The target is a NUDIX hydrolase.

Target sequence: MRVEPRRAASLPAGLRRRPYCGKVPVPTPAPPEGRPPVRPTLRRVDETSAGGLVLDRLGPTARGALIGRMDRRGRLLWSLPKGHVEKGEAEPETAVREVAEETGIRGTVVGKLGAIDFWFVADGRRVHKTVHHYLLVADDPVHGLELSDADVEVSEVAWVPLAELAGRLAYADERRLLERVPALLAETA

Starting binder sequence: GTVIVDVDIDVEEDEDGNDIVTVAIKVEGEPDDSWRTRRFFPGSANPEELARQIVAVIQELLAQ

In silico complex, binder last:
Amino acid sequence: MRVEPRRAASLPAGLRRRPYCGKVPVPTPAPPEGRPPVRPTLRRVDETSAGGLVLDRLGPTARGALIGRMDRRGRLLWSLPKGHVEKGEAEPETAVREVAEETGIRGTVVGKLGAIDFWFVADGRRVHKTVHHYLLVADDPVHGLELSDADVEVSEVAWVPLAELAGRLAYADERRLLERVPALLAETA
Amino acid sequence: GTVIVDVDIDVEEDEDGNDIVTVAIKVEGEPDDSWRTRRFFPGSANPEELARQIVAVIQELLAQ
Repeated sequence: MRVEPRRAASLPAGLRRRPYCGKVPVPTPAPPEGRPPVRPTLRRVDETSAGGLVLDRLGPTARGALIGRMDRRGRLLWSLPKGHVEKGEAEPETAVREVAEETGIRGTVVGKLGAIDFWFVADGRRVHKTVHHYLLVADDPVHGLELSDADVEVSEVAWVPLAELAGRLAYADERRLLERVPALLAETA
Repeated sequence: GTVIVDVDIDVEEDEDGNDIVTVAIKVEGEPDDSWRTRRFFPGSANPEELARQIVAVIQELLAQ
């Protein structure tokens, strides 16, 4: 499976082409506040995805597999694999499947890292999207490396040392999931 | 006060077909590896709502 995010057809035409890329004078920010608007009459729909972080081994010298996507500037954005929970599938099963599909690495669930929630309005409905993340350990990391090319480069998959994961992940919400990794490793020791 | 930021905005789709907006900023004069990045789902926001969402995200990134 691949995601082909070309242009955002549902977005205004100006944004589809980077409506602004440049230097912007921004007032000193106030503390962030607020939350998504709530529309009391809108029907709610739930979207559920799962994924996670597969380690090549358990322990402090572990490396985790990240996936990289090239943005329009040619910058590689690293993130955790994830995908939609299919009908009849439990979330940990989805995590195993999606990690394998996107990294080539088959793993076994060690424990749950956490969940990331998103709320937005689309097509007259309130969407609650949840992505459940699991910690996995590779069943056979040698075979996964062959699918990902052994060279750790700007390809779609890379093994990243545990201590470097936070610096490599593009998104703060995924970085926060890493906080559970030490506790889960200690529980399995 | 006022700070000058480089802003980069990109759009893609998630696994469920939802648009995702990724906002990245770098404060003028800071190192090239100081980009701060956040993503959000605009949904069916009209242009004015989308602009407010982007500004809010930039402000959140600056407050980090």

All structures and outcomes here, whether gains, losses or ties, are computed rather than measured.

Q: The starting binder is the current lead. Its Asp16 pairs with target Lys129 and hydrogen-bonds to His84, while its Asp19 grazes target Leu11. Is my colleague right that Asp16Glu + Asp19Leu lowers predicted affinity?

A: Yes, greatly. The binder docks differently: Glu16 hydrogen-bonds to the backbone of target Arg72, and Leu19 has no steady partner. The longer acid may fit the original site poorly.

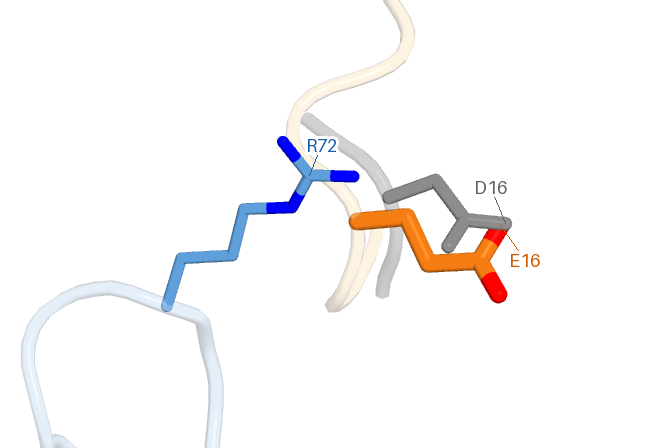
Asp16Glu near target Arg72, with old side chains gray, new ones orange and target residues blue. Each close-up shows one of several predicted models, with close polar atoms joined by dashes; only those that persist from model to model count as bonds in the text.

Q: Binder Val27 has no steady contact, while Ser44 hydrogen-bonds to the backbone of target Val121 and Asp123. Does Val27Leu + Ser44Pro make a better or worse predicted binder?

A: A worse one. The pose shifts, Leu27 remains unengaged, and Pro44 only packs against target Val121. Proline has neither a backbone NH nor a hydroxyl, which probably costs those bonds.

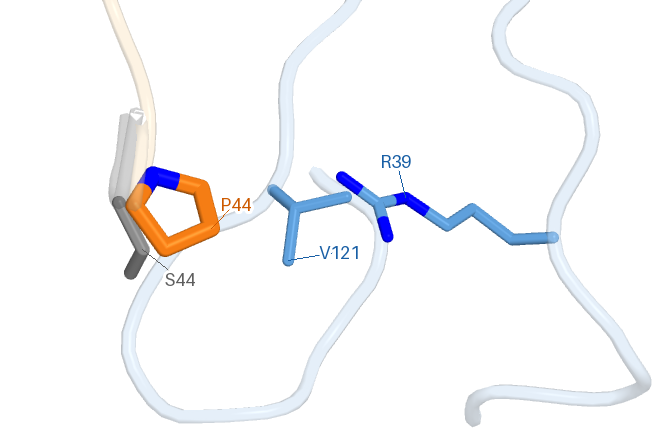
Ser44Pro with target Arg39 and Val121.

Q: Binder Asp6 forms a salt bridge with target Lys23, which binder Glu28 also touches. Does Asp6Glu + Glu28Trp improve predicted affinity?

A: No, it drops sharply. The binder sits differently, and neither new residue finds a steady partner. Losing the contacts with that lysine may contribute.

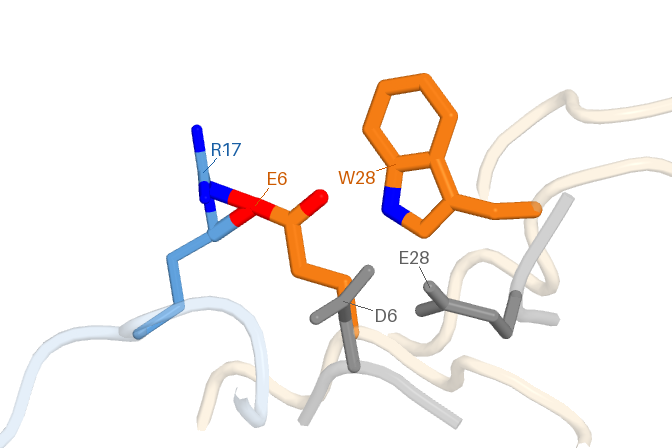
Asp6Glu + Glu28Trp with target Arg17.

Q: Binder Glu15 pairs with target Lys82 and Lys129 and hydrogen-bonds to Ser49; binder Ser44 holds the target's backbone. True or false: Glu15Pro + Ser44Gly is predicted to bind less tightly than the current lead.

A: True, by far, and no reliable pose emerges. Proline cannot pair with the lysines, and glycine may loosen its loop.

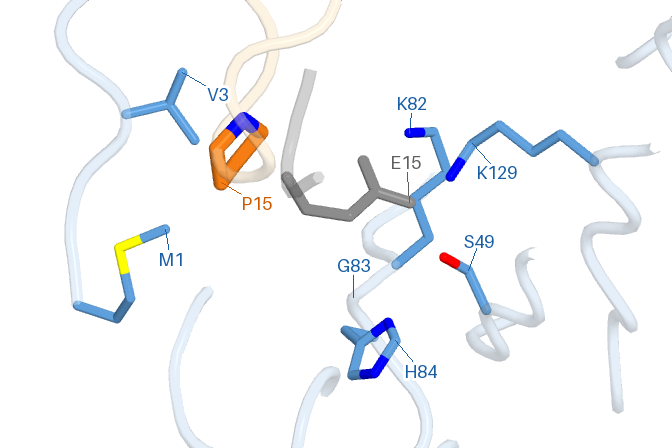
Glu15Pro with target Ser49, Lys82, His84 and Lys129.

Q: Binder Glu12 forms a salt bridge with target Arg69, and binder Pro47 rests on target Pro12. How would predicted binding shift with Glu12Leu + Pro47Trp?

A: It would hardly move, so the starting binder stays the current lead. In a different pose, Leu12 packs against target Leu77, Ala170 and Tyr171, while Trp47 has no steady contact. Nonpolar packing may offset the lost salt bridge.

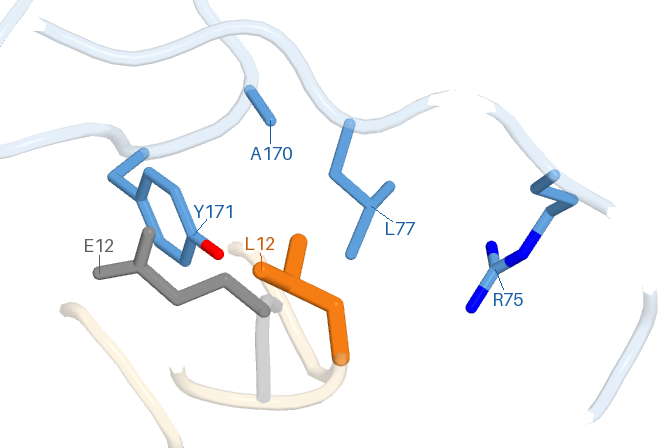
Glu12Leu with target Leu77, Ala170 and Tyr171.

Q: Binder Phe41 lies against target Phe118, Phe120 and Lys129, and binder Ile58 brushes target Val26. My colleague expects Phe41Arg + Ile58Thr to weaken binding. Do the predictions agree?

A: Yes, strongly, and the placement becomes uncertain. Arginine probably suits an aromatic patch beside a lysine poorly, though threonine could also unsettle the binder's helix.

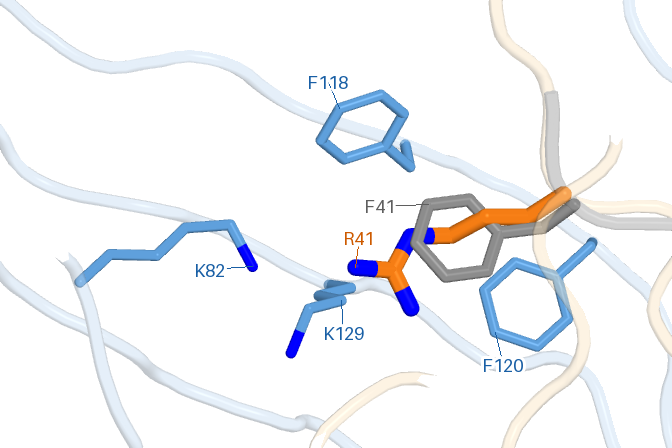
Phe41Arg with target Phe118, Phe120 and Lys129.

Q: Binder Asp8 touches target Arg73 near the like-charged Asp71, while binder Glu13 has no steady contact. Is Asp8Asn + Glu13Arg predicted to help or hurt?

A: It hurts badly, and the pose changes. Asn8 still touches target Arg73 and hydrogen-bonds to Asp71; Arg13 finds no partner. These contacts do not explain the loss, but making the binder less negative near target arginines might.

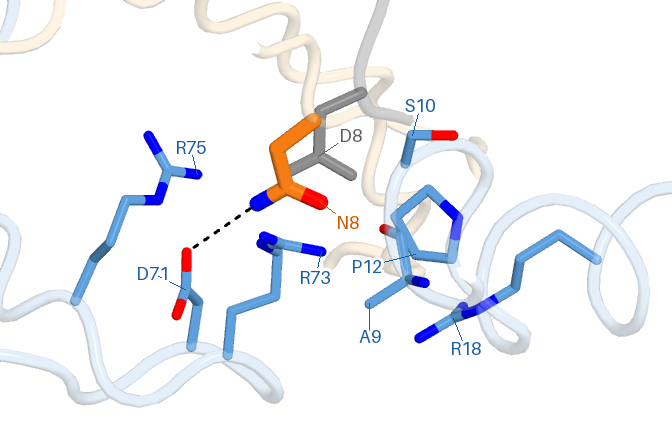
Asp8Asn with target Asp71, Arg73 and Arg75.

Q: Binder Val3 makes a backbone hydrogen bond with target Val26, and binder Glu12 pairs with target Arg69. Does Val3Ile + Glu12Trp raise predicted affinity?

A: Yes, and this design becomes the current lead. The pose shifts: Ile3 has no steady contact, while Trp12 packs against target Arg69, Asp71 and Leu77. Binder Asp6 gains a salt bridge to target Arg73, and binder Pro47 leaves target Pro12. The broad indole ring plausibly covers this surface well, though neither substitution is tested alone.

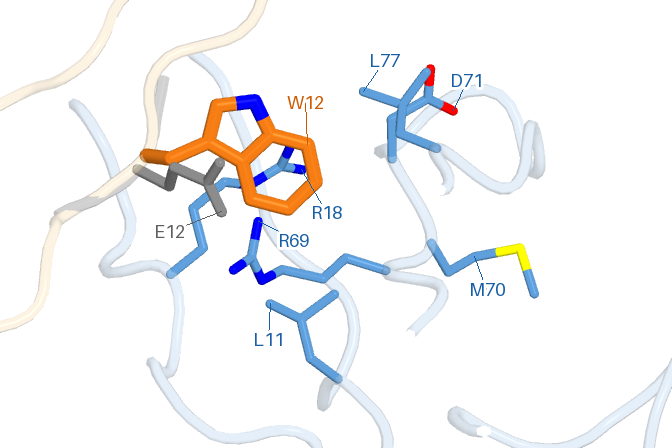
Glu12Trp with target Arg69, Asp71 and Leu77.

Q: Binder Ile9 has no steady target contact, and binder Thr22 touches target Tyr171. True or false: Ile9Asp + Thr22Tyr loosens predicted binding.

A: True, severely, with no dependable pose. Aspartate may destabilize the binder's strand, or tyrosine may crowd the interface.

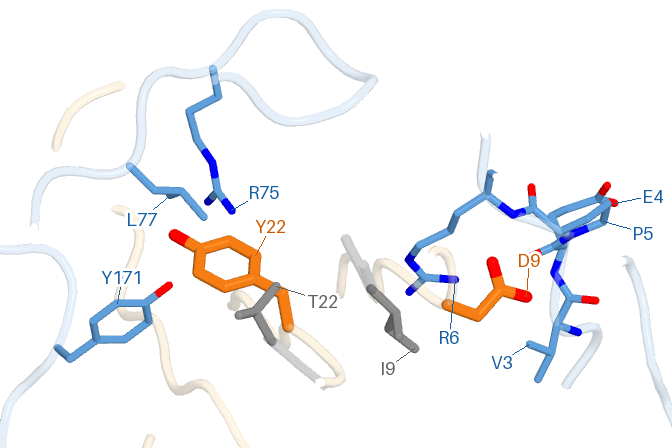
Ile9Asp + Thr22Tyr with target Arg75, Leu77 and Tyr171.

Q: Binder Asp14 pairs with target Lys129, while binder Arg39 rests on target Tyr171 and pairs with Asp173 and Glu174. What would Asp14Glu + Arg39Lys do to predicted binding?

A: Weaken it greatly, leaving the pose unresolved. Both charges are preserved, so reach and shape probably matter too: lysine lacks arginine's flat, forked tip.

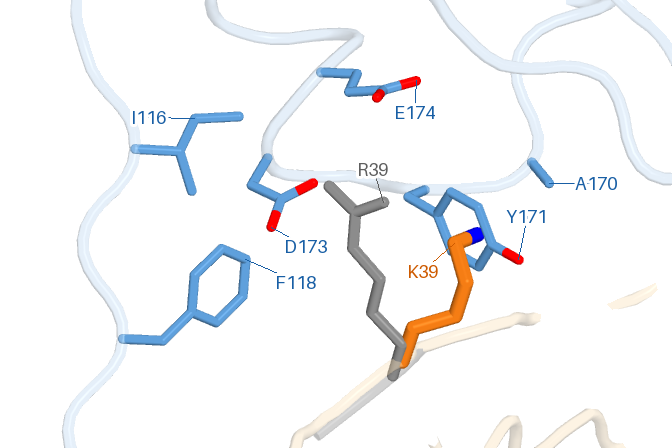
Arg39Lys with target Tyr171, Asp173 and Glu174.

Q: Binder Ile9 has no steady partner, whereas Glu15 engages target Ser49, Lys82 and Lys129. Is my colleague right to expect poorer binding from Ile9Thr + Glu15Met?

A: Yes, the prediction is much poorer. In a shifted pose, Thr9 makes a backbone hydrogen bond with target Arg72, Met15 touches only target Gly83, and binder Trp12 leaves target Leu77. Losing the salt bridges is a likely cause.

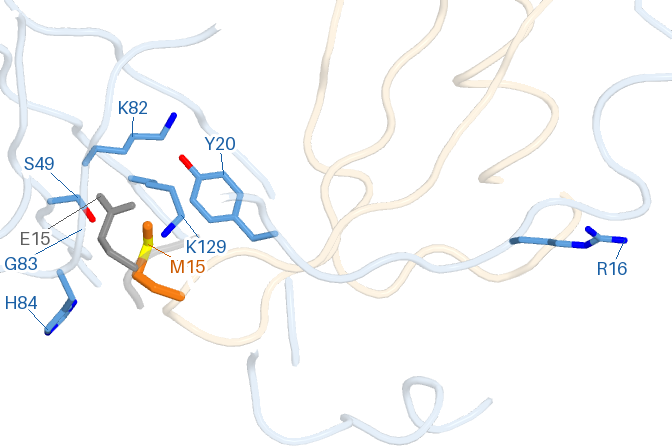
Glu15Met with target Lys82, Gly83 and Lys129.

Q: Binder Asp14 pairs with target Lys129, and binder Gly43 skims target Phe120, Val121 and Ala122. Does Asp14Gln + Gly43Tyr give a better or worse predicted binder?

A: A far worse one, with no trustworthy pose. Glutamine gives up the charge, and tyrosine may not fit where glycine sits.

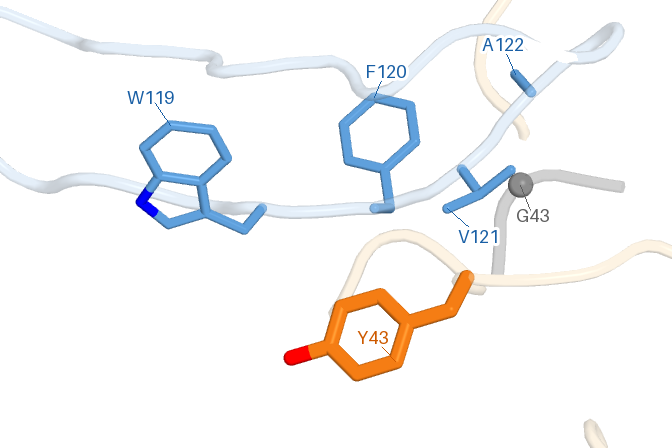
Gly43Tyr with target Phe120, Val121 and Ala122.

Q: Binder Thr37 and Arg39 both touch target Tyr171, and Arg39 pairs with target Asp173 and Glu174. Does Thr37Phe + Arg39Ile improve predicted affinity?

A: No, it falls steeply, and the docking is uncertain. Isoleucine cannot complement those acids, and phenylalanine may be too bulky.

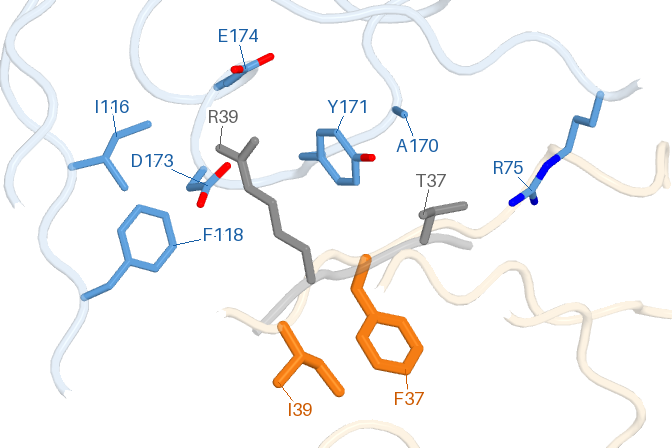
Thr37Phe + Arg39Ile with target Tyr171, Asp173 and Glu174.

Q: Binder Asp16 engages target His84 and Lys129, and binder Arg39 engages target Asp173 and Glu174. True or false: Asp16Ser + Arg39Pro is predicted to bind less tightly.

A: True, much less, without a settled pose. Both charges disappear, and proline probably disrupts the binder's strand as well.

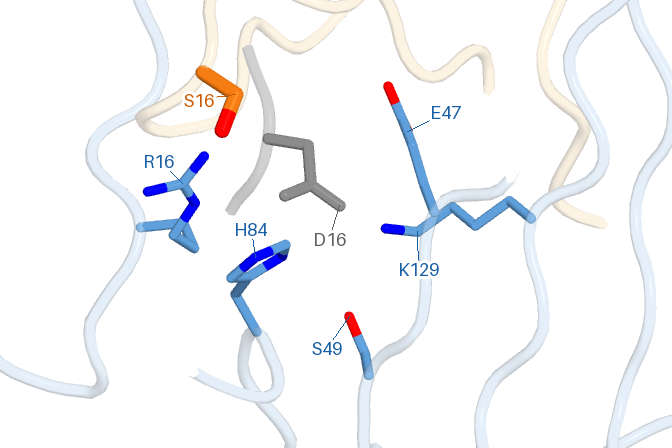
Asp16Ser with target Glu47, His84 and Lys129.

Q: Binder Glu15 pairs with target Lys82 and Lys129, while binder Ala24 grazes target Arg75. How would predicted binding respond to Glu15Asn + Ala24Ile?

A: It would weaken sharply, and no convincing pose appears. Asparagine is shorter and neutral, so it probably cannot replace glutamate; isoleucine may add crowding.

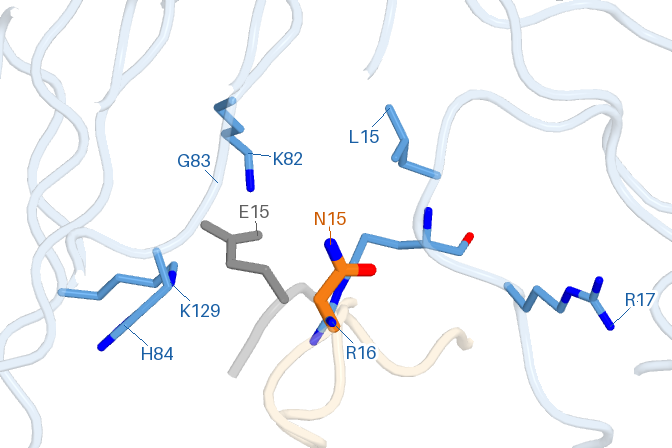
Glu15Asn with target Lys82, His84 and Lys129.

Q: Binder Ala24 brushes target Arg75, and binder Trp35 packs against it. My colleague expects Ala24Gly + Trp35Tyr to bind more poorly than the current lead. Is that so?

A: No, predicted binding is stronger, and this design becomes the current lead. The pose shifts, yet Gly24 still brushes target Arg75 and Tyr35 still packs against it. The contacts leave the gain unexplained, though smaller residues might accommodate the arginine better.

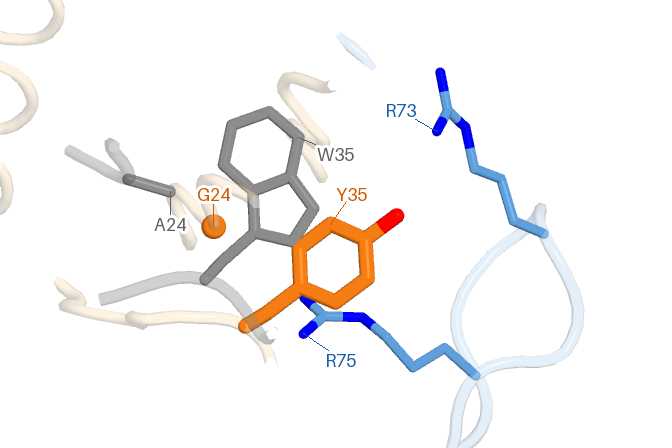
Ala24Gly + Trp35Tyr with target Arg73 and Arg75.

Q: Binder Trp12 lies against target Arg69 and Asp71, and binder Tyr35 against target Arg75. Is Trp12Met + Tyr35Gln better or worse in the predictions?

A: Worse. In a shifted pose, Met12 keeps the same partners, Gln35 hydrogen-bonds to target Arg75, and binder Asp8 gains a salt bridge to target Arg73. Aromatic faces may suit these arginines better than flexible chains do.

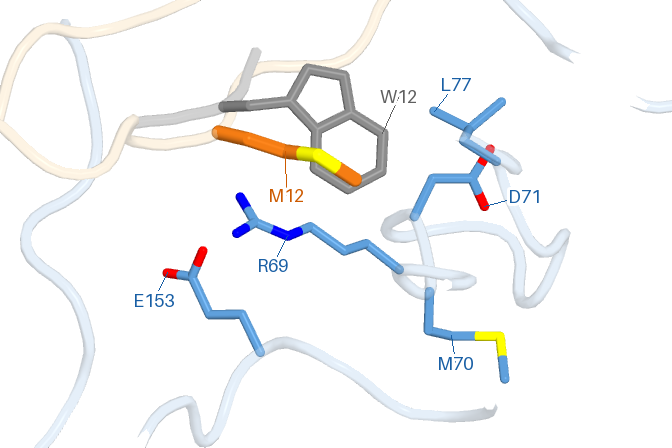
Trp12Met with target Arg69, Asp71 and Leu77.

The best design overall carries Val3Ile + Glu12Trp + Ala24Gly + Trp35Tyr and has a confidently predicted interface.

Final binder sequence: GTIIVDVDIDVWEDEDGNDIVTVGIKVEGEPDDSYRTRRFFPGSANPEELARQIVAVIQELLAQ

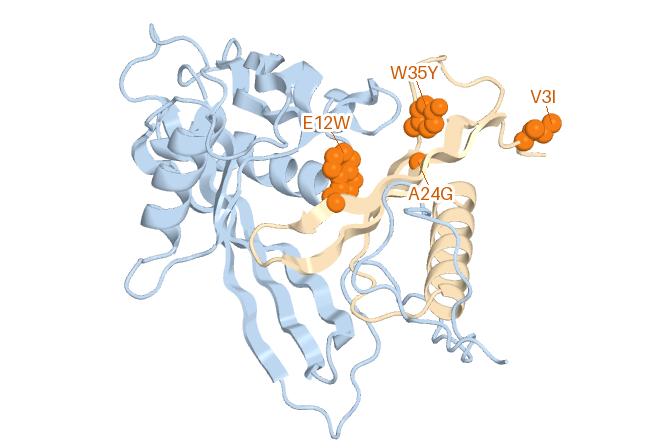
The final complex, with the target pale blue, the binder pale orange and substituted side chains as orange spheres.

Because every design pairs substitutions, preferences at single positions are inferences. The predictions favor an acidic stretch, binder Asp14, Glu15 and Asp16, facing target Lys82, His84 and Lys129, despite the nearby target Glu47. They also favor binder Arg39 against target Tyr171, Asp173 and Glu174, Phe41 on target Phe118 and Phe120, and Ser44 bonding to the target's backbone.

Around the target's arginines, they favor aromatic rings: binder Trp12 at Arg69, and Tyr35, with a small residue at position 24, at Arg75. Binder Asp6, Asp8 and Asp10 supply salt bridges to target Arg73, Arg75 and Arg72, respectively.

They argue against removing these charges, placing proline at contact positions or adding bulk at binder positions 22, 24, 37 and 43. Even substitutions that preserve charge appear only in designs predicted to bind much more weakly.